User: The target is a DUF3284 domain-containing protein from Lactobacillales.

Target sequence: MKIKRTLQISENDFYDYLESELIRECQLTKTKIEKGLNYKKTDSKTQMEISVFVINYIRGTLYEVKISSSYETYFLKYTTQENENGLEIQFEQHIESFEMKKQNRLMRLFSEGVYLGRMSDTLFDIQKKIHEKRRTNLS

Starting minibinder sequence: DLVAEVRRILDKFKREGKATFKEAYALKLLIQRTPNSLTDDTPIDTTFELMDLHLEFLAFADSQGYHFLTRPQ

Backbone model:
């Protein structure tokens, strides 16, 4: 599933956010995200062990990651380009356990709409967090 | 009837105000299986009921911190 949105943030805002979230999550001694980075964490709410594998990373352009547990595997890909209107982000998500097998047309349209809507919410939640961090830093 | 069973289980979770991740995941799989039995000849009311159940489940799962169909926050 794929969407494209333009956020009111800079390229540096987005990649600084990604890097700070990854460092916090994995408690790395390294400060660098790179292709092949692999680590595990425990989600505090579900107590699940989550594996994170960075498939590809080019700061300013591309972040591609595999996130997996015993129940779910997610493939995420962010491709970015700055323009006059903000940061254009192409977000691709594949959830391995989610199968839209042969459904009737109404159910397929509904499922796609829900999926796309939740993907869009993920992007705008990132924008919200970045904006909130800037406000806190200015106070 | 799969739709009725999904409704019964979801109503139980909502009455109790909680479900474990394992229980919520099991219901997720049952919900994902139910649309596979629907065809273009299925009554429209049945299709809308399943849509409502799906939305109710996602809202409940989100309230428990189980953000299905998105990257966990």

Advisor: All structures and effects here are computed predictions, and none has been confirmed by experiment.

User: The first candidate combines Lys22Ala and Phe68Met in the binder. Lys22 grazes the target's Tyr71, and Phe68 hydrogen-bonds through its backbone to the target's Arg118. What happens?

Advisor: The pair is computed to be unfavorable, so the starting sequence remains the working design. No reliable pose emerges, and neither substitution can be blamed separately.

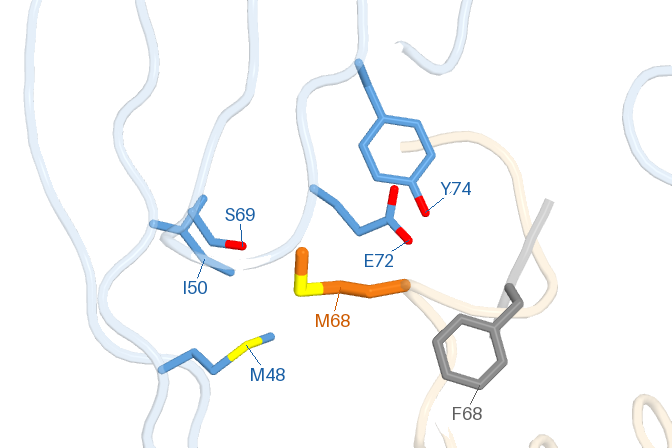
Phe68Met laid onto the earlier pose near target Met48, Ile50 and Tyr74, with the old side chain gray, the new one orange and target residues blue. Only one of the repeated predictions is pictured each time, with dashes for its possible hydrogen bonds; the text goes by what most predictions agree on, which may be fewer bonds.

User: What about Leu69Gly? In the binder's C-terminal loop, Leu69 rests against the target's Phe98 and Arg118, and its backbone hydrogen-bonds to Gln93.

Advisor: That is a large predicted loss, and the binder cannot be placed with confidence. Glycine removes the hydrophobic side chain and adds flexibility, which may unsettle the loop.

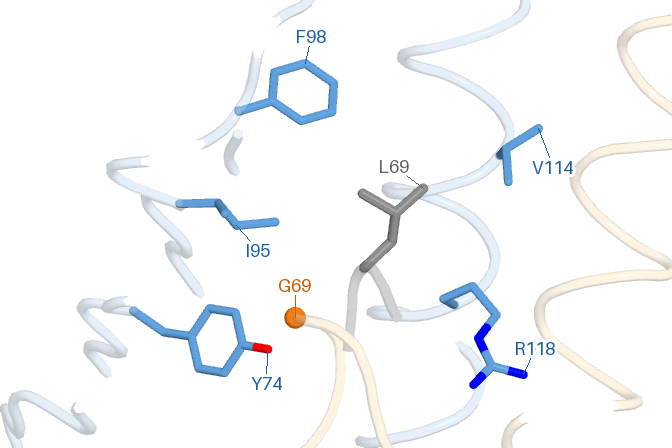
Leu69Gly with target Tyr74, Phe98 and Arg118.

User: Next come Tyr25Phe and Gln32Asp, both in binder helix 2. Tyr25 lies against the target's Tyr71 and hydrogen-bonds to its backbone, while Gln32 only brushes the target's Ser97 and Phe98.

Advisor: Together they are predicted to be beneficial, and this becomes the working design. Phe25 still meets Tyr71, and Asp32 has no lasting target contact. Binder Thr70 gains a hydrogen bond to target Thr122, while binder Lys28 loses its salt bridge with target Glu72. The tyrosine hydroxyl seems dispensable, but neither substitution can take sole credit.

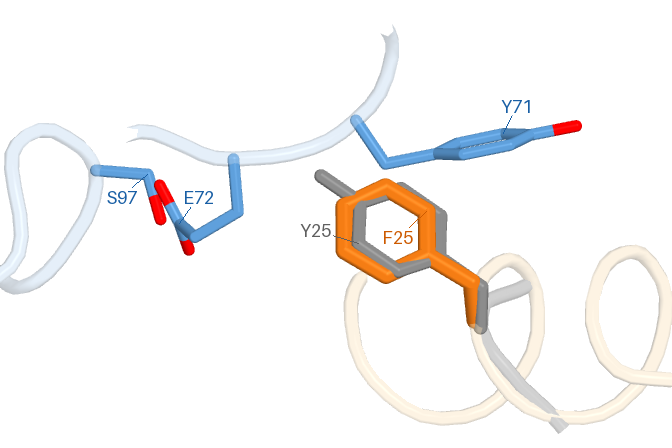
Tyr25Phe with target Tyr71, Glu72 and Ser97.

User: How does Thr70Leu fare? This binder loop residue hydrogen-bonds to the target's Thr122 and, through its backbone, to Tyr74.

Advisor: It is predicted to destabilize the complex greatly. The pose shifts, Leu70 meets target Val114 instead, and binder Leu69 loses its hold on Gln93 and Phe98. A small side chain with a hydroxyl probably suits this site better than a bulkier hydrocarbon.

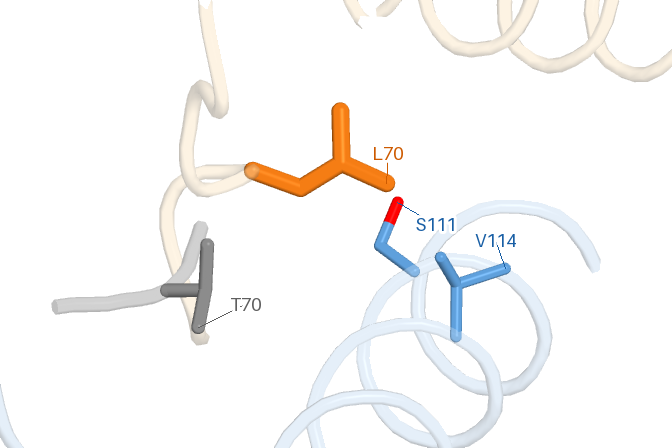
Thr70Leu with target Ser111 and Val114, the old binder laid onto the new pose.

User: And Leu38His? Leu38, in the loop after binder helix 2, touches the target's Asn104 and Met107.

Advisor: This candidate is predicted to bind far worse and has no dependable pose. A polar ring may be a poor replacement for leucine beside the nonpolar Met107.

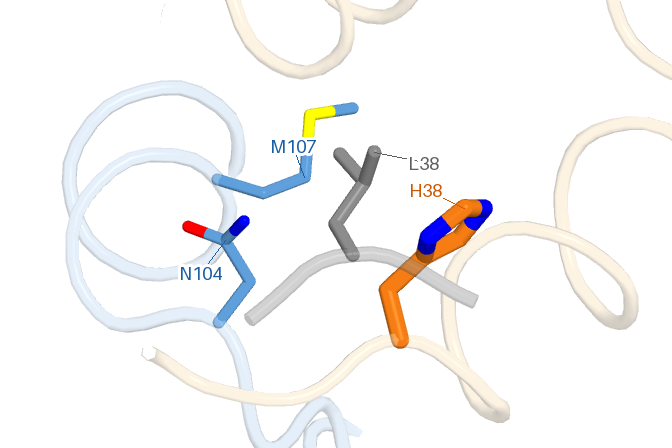
Leu38His with target Asn104 and Met107.

User: In binder helix 2, Phe21 sits against the target's Thr46, Met48 and Tyr71. What does Phe21Tyr do?

Advisor: It gives a predicted gain and joins the working design. Tyr21 keeps the same partners, and binder Phe25 now also touches target Glu72. The retained ring presumably preserves the fit, but the hydroxyl shows no hydrogen bond to the target, so the contacts do not fully explain the gain.

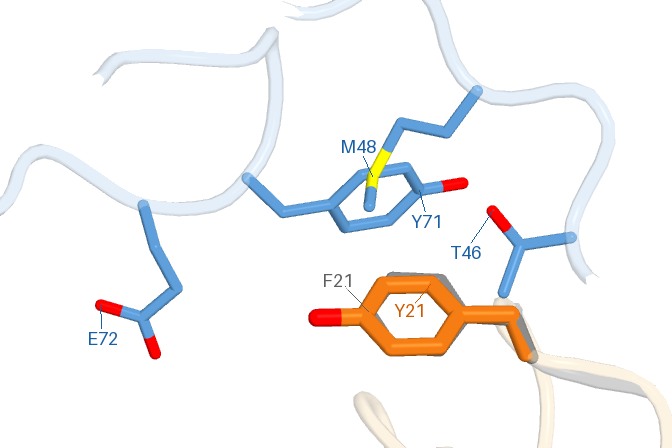
Phe21Tyr with target Thr46, Met48, Tyr71 and Glu72.

User: What does Thr70Leu do with Tyr21 in place? Binder Thr70 now leans on the target's Arg118 and hydrogen-bonds to Thr122.

Advisor: It is computed to be strongly unfavorable. The pose moves, bringing Leu70 against target Val114. Binder Leu69 trades Gln93 and Phe98 for Ile95, and binder Pro72 reaches target Tyr115. These new contacts apparently cannot replace the original anchoring.

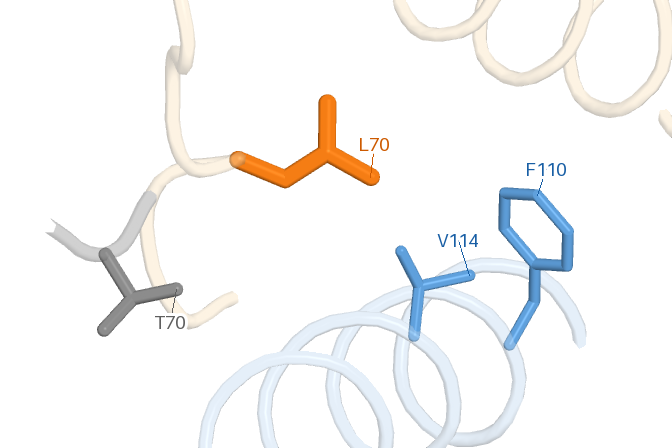
Thr70Leu with target Phe110 and Val114, the old binder laid onto the new pose.

User: And Leu69Gly on this background? Binder Leu69 still contacts the target's Phe98 and Arg118, with its backbone bonded to Gln93.

Advisor: The substitution is predicted to be highly deleterious. Gly69 only skims the target's Tyr74, Gln93, Ile95, Tyr115 and Arg118. Glycine could in principle make the same backbone bond, so its disappearance suggests that the side chain helps position the main chain.

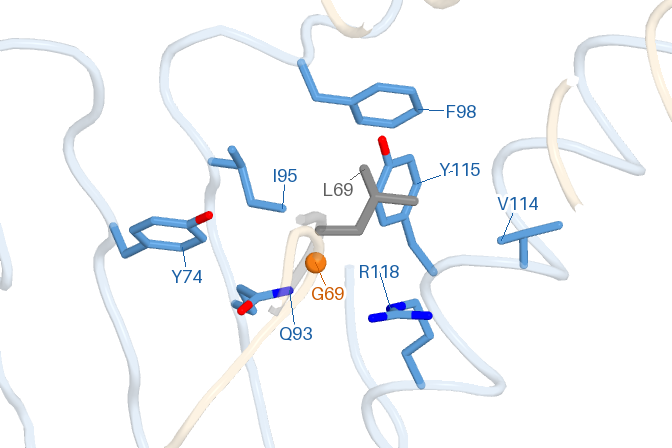
Leu69Gly with target Tyr74, Gln93, Ile95, Phe98, Tyr115 and Arg118.

User: Binder helix 3 presents His54 to the target's Met107 and Phe110. What comes of His54Leu?

Advisor: A large predicted loss follows, with no trustworthy pose. Although both partners are hydrophobic, histidine's flat shape or its polarity may supply something that leucine lacks.

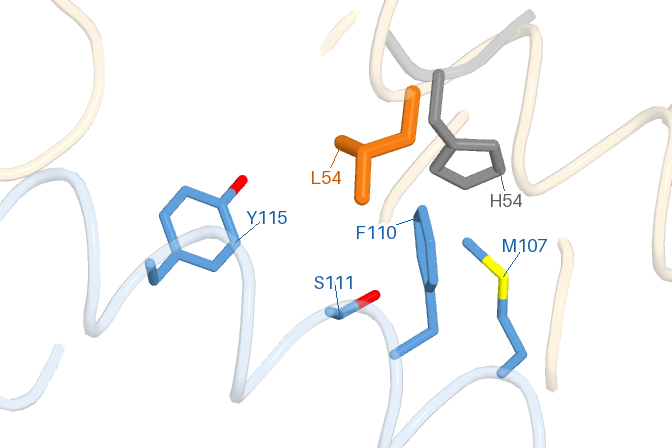
His54Leu with target Met107, Phe110, Ser111 and Tyr115.

User: Its neighbor in the binder, Leu55, also lies against the target's Phe110. How about Leu55Phe?

Advisor: The candidate is predicted to bind much worse. Phe55 makes only glancing contact with Phe110, although binder Thr47 gains a hydrogen bond to target Asn104. The larger, rigid ring probably cannot settle where leucine does.

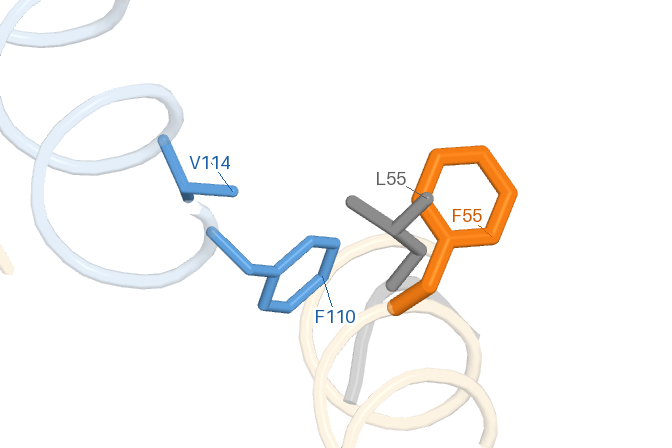
Leu55Phe with target Phe110 and Val114.

User: What about Leu69Met, replacing the binder leucine that touches target Phe98 and Arg118 and bonds through its backbone to Gln93?

Advisor: It is predicted to destabilize the complex severely. Met69 keeps the Gln93 bond and the Phe98 contact but exchanges Arg118 for Val114 and Tyr115. Binder Asp40 also loses its hydrogen bond to the backbone of target Arg105. Taken with glycine, this suggests that leucine's branched shape matters as well as its hydrophobicity.

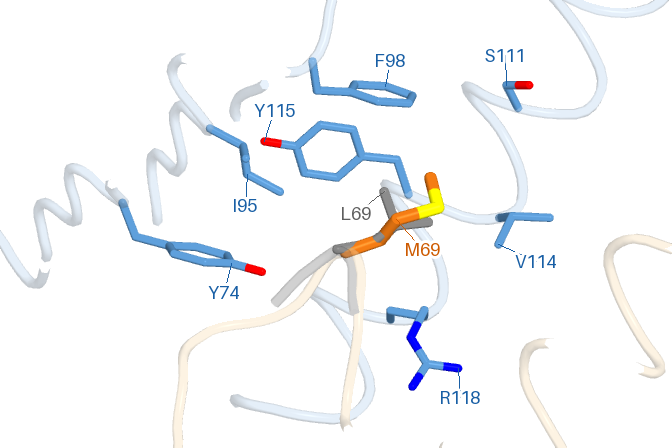
Leu69Met with target Phe98, Val114, Tyr115 and Arg118.

User: Binder Phe25 rests on the target's Tyr71 and Glu72. What is the effect of Phe25His?

Advisor: Histidine is computed to be very unfavorable, and the binder's placement becomes uncertain. Since both tyrosine and phenylalanine contact Tyr71, the site may need a larger, less polar ring.

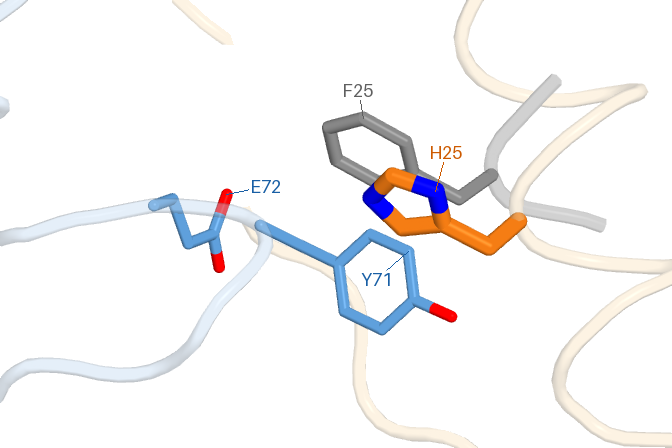
Phe25His with target Tyr71 and Glu72.

User: Now consider Pro35Met in binder helix 2, where the proline touches the target's Met107.

Advisor: This substitution is predicted to stabilize the complex and enters the working design. Met35 reaches both Gln103 and Met107, and binder Asn36 picks up target Lys102. Meanwhile binder Leu38 leaves Asn104, and binder Asp40 loses its salt bridge and hydrogen bond with Arg105. The longer, flexible side chain may cover this surface well enough to outweigh those losses.

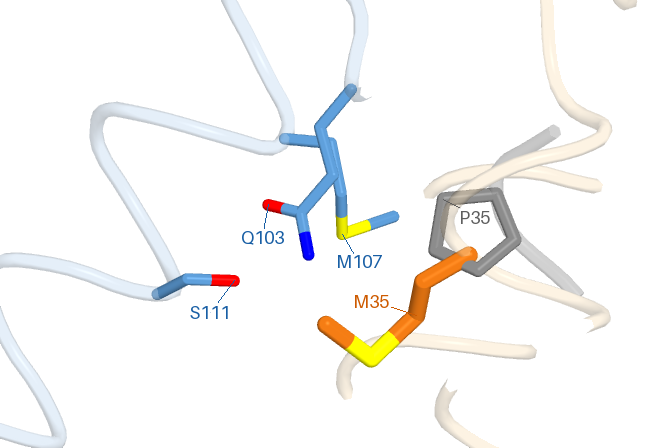
Pro35Met with target Gln103, Met107 and Ser111.

User: How does Thr70Leu behave alongside Met35? Binder Thr70 has its backbone bond to target Tyr74 and its hydrogen bond to Thr122.

Advisor: It is predicted to be deleterious, though less so than before. Leu70 lies against Tyr74 but makes neither hydrogen bond, which again points to a preference for threonine's polar contacts.

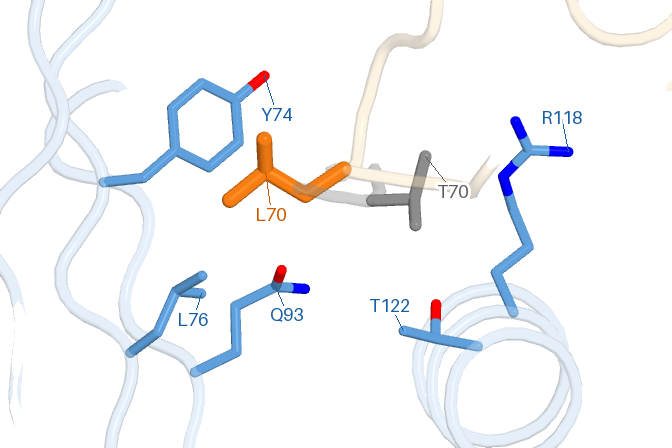
Thr70Leu with target Tyr74, Gln93, Arg118 and Thr122.

User: And Thr39Leu? This binder loop residue hydrogen-bonds through its backbone to the target's Asn104.

Advisor: The change is predicted to be neutral, and the working design keeps threonine. Leu39 makes the same bond, so the side chain probably matters little to this contact.

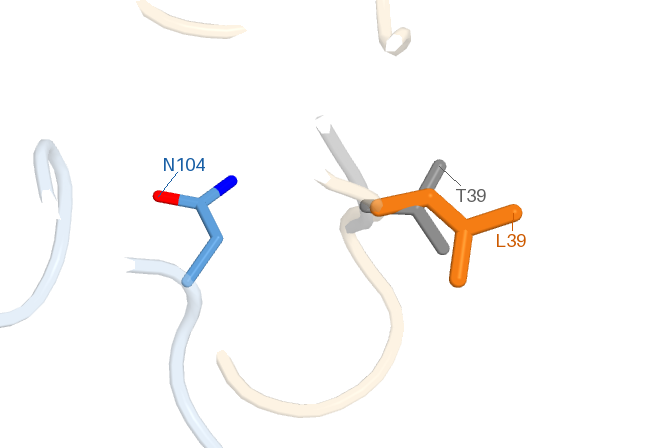
Thr39Leu with target Asn104.

User: What about Leu69Gly in the current working design, where binder Leu69 touches target Phe98 and keeps its backbone bond to Gln93?

Advisor: The predicted loss is large. The backbone of Gly69 bonds to target Tyr74 instead. Binder Thr70 loses its bonds to Tyr74 and Thr122, and binder Arg71 loses its backbone bond to Gln93. Without leucine, the loop appears to slip out of register.

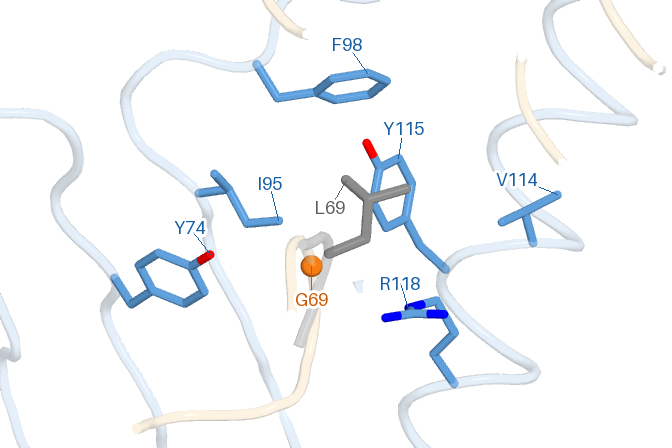
Leu69Gly with target Tyr74, Ile95 and Phe98.

User: Another candidate pairs Glu16Ala with Thr70Leu. Glu16, in binder helix 1, has no persistent target contact, while Thr70 bonds to the target's Tyr74 and Thr122.

Advisor: The combination is predicted to bind worse. Ala16 also stays clear of the target. Leu70 retains the backbone bond to Tyr74 and touches Arg118, but the Thr122 bond is gone. The result resembles Thr70Leu alone, so Glu16Ala offers no evident rescue.

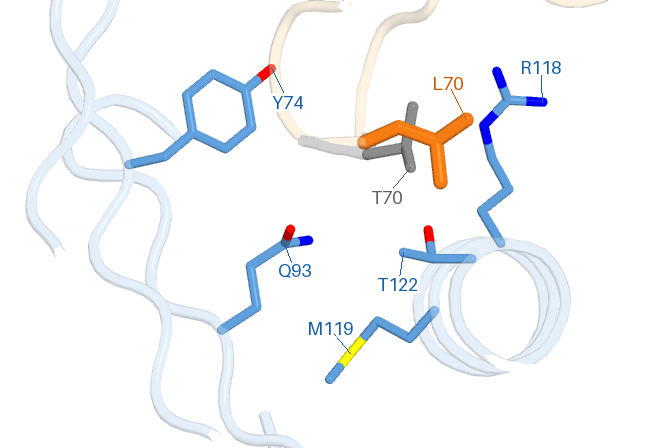
Thr70Leu with target Tyr74, Arg118 and Thr122.

User: What about Asp62Asn with Thr70Ile? Asp62, in binder helix 3, forms a salt bridge with the target's Arg118, and Thr70 bonds to Tyr74 and Thr122.

Advisor: The pair is computed to be strongly unfavorable. Asn62 offers Arg118 an uncharged hydrogen bond, while Ile70 rests against Arg118 and loses both of threonine's bonds. New hydrogen bonds elsewhere, including binder Tyr21 to target Glu72, do not compensate. The missing charge and the missing hydroxyl could each contribute, but their effects cannot be separated.

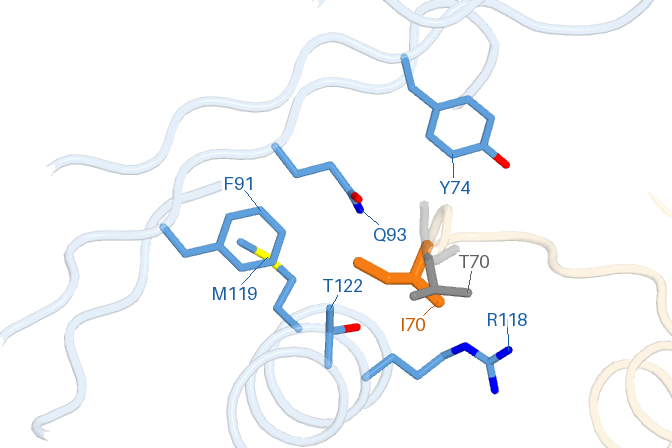
Thr70Ile with target Tyr74, Arg118 and Thr122.

User: Which design is best overall?

Advisor: It is the working design carrying Phe21Tyr, Tyr25Phe, Gln32Asp and Pro35Met, all in helix 2. It is predicted to bind far better than the starting design, with a confidently modelled interface.

Final sequence: DLVAEVRRILDKFKREGKATYKEAFALKLLIDRTMNSLTDDTPIDTTFELMDLHLEFLAFADSQGYHFLTRPQ

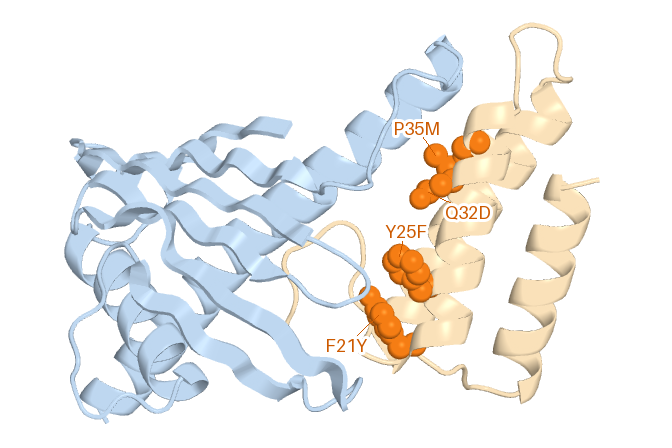
The whole final complex, with the target pale blue, the binder pale orange and side chains that differ from the start as orange spheres.

User: What does this target want from a binder?

Advisor: The predictions favor aromatic rings against the target's Thr46, Met48 and Tyr71 patch, supplied by binder Tyr21 and Phe25. Around target Met107 they favor nonpolar side chains, with methionine at binder position 35 and leucine retained at 38. Helix 3 covers the target's Leu106, Met107 and Phe110 using Thr47, Leu50, Met51, His54 and Leu55. Binder Asp62 pairs with target Arg118, although the value of its charge is not isolated.

The binder's C-terminal loop appears especially demanding. It makes backbone hydrogen bonds to the target's Arg118, Gln93 and Tyr74, and the predictions favor leucine at 69 against Phe98 and threonine at 70 beside Thr122. Binder position 39, which binds through its backbone, accepts either threonine or leucine.

The predictions argue against histidine at binder positions 25 and 38, leucine at 54, phenylalanine at 55, glycine or methionine at 69, and leucine at 70, with isoleucine there also suspect. Even beside hydrophobic target residues, shape and hydrogen bonding seem to count for more than simply adding nonpolar bulk.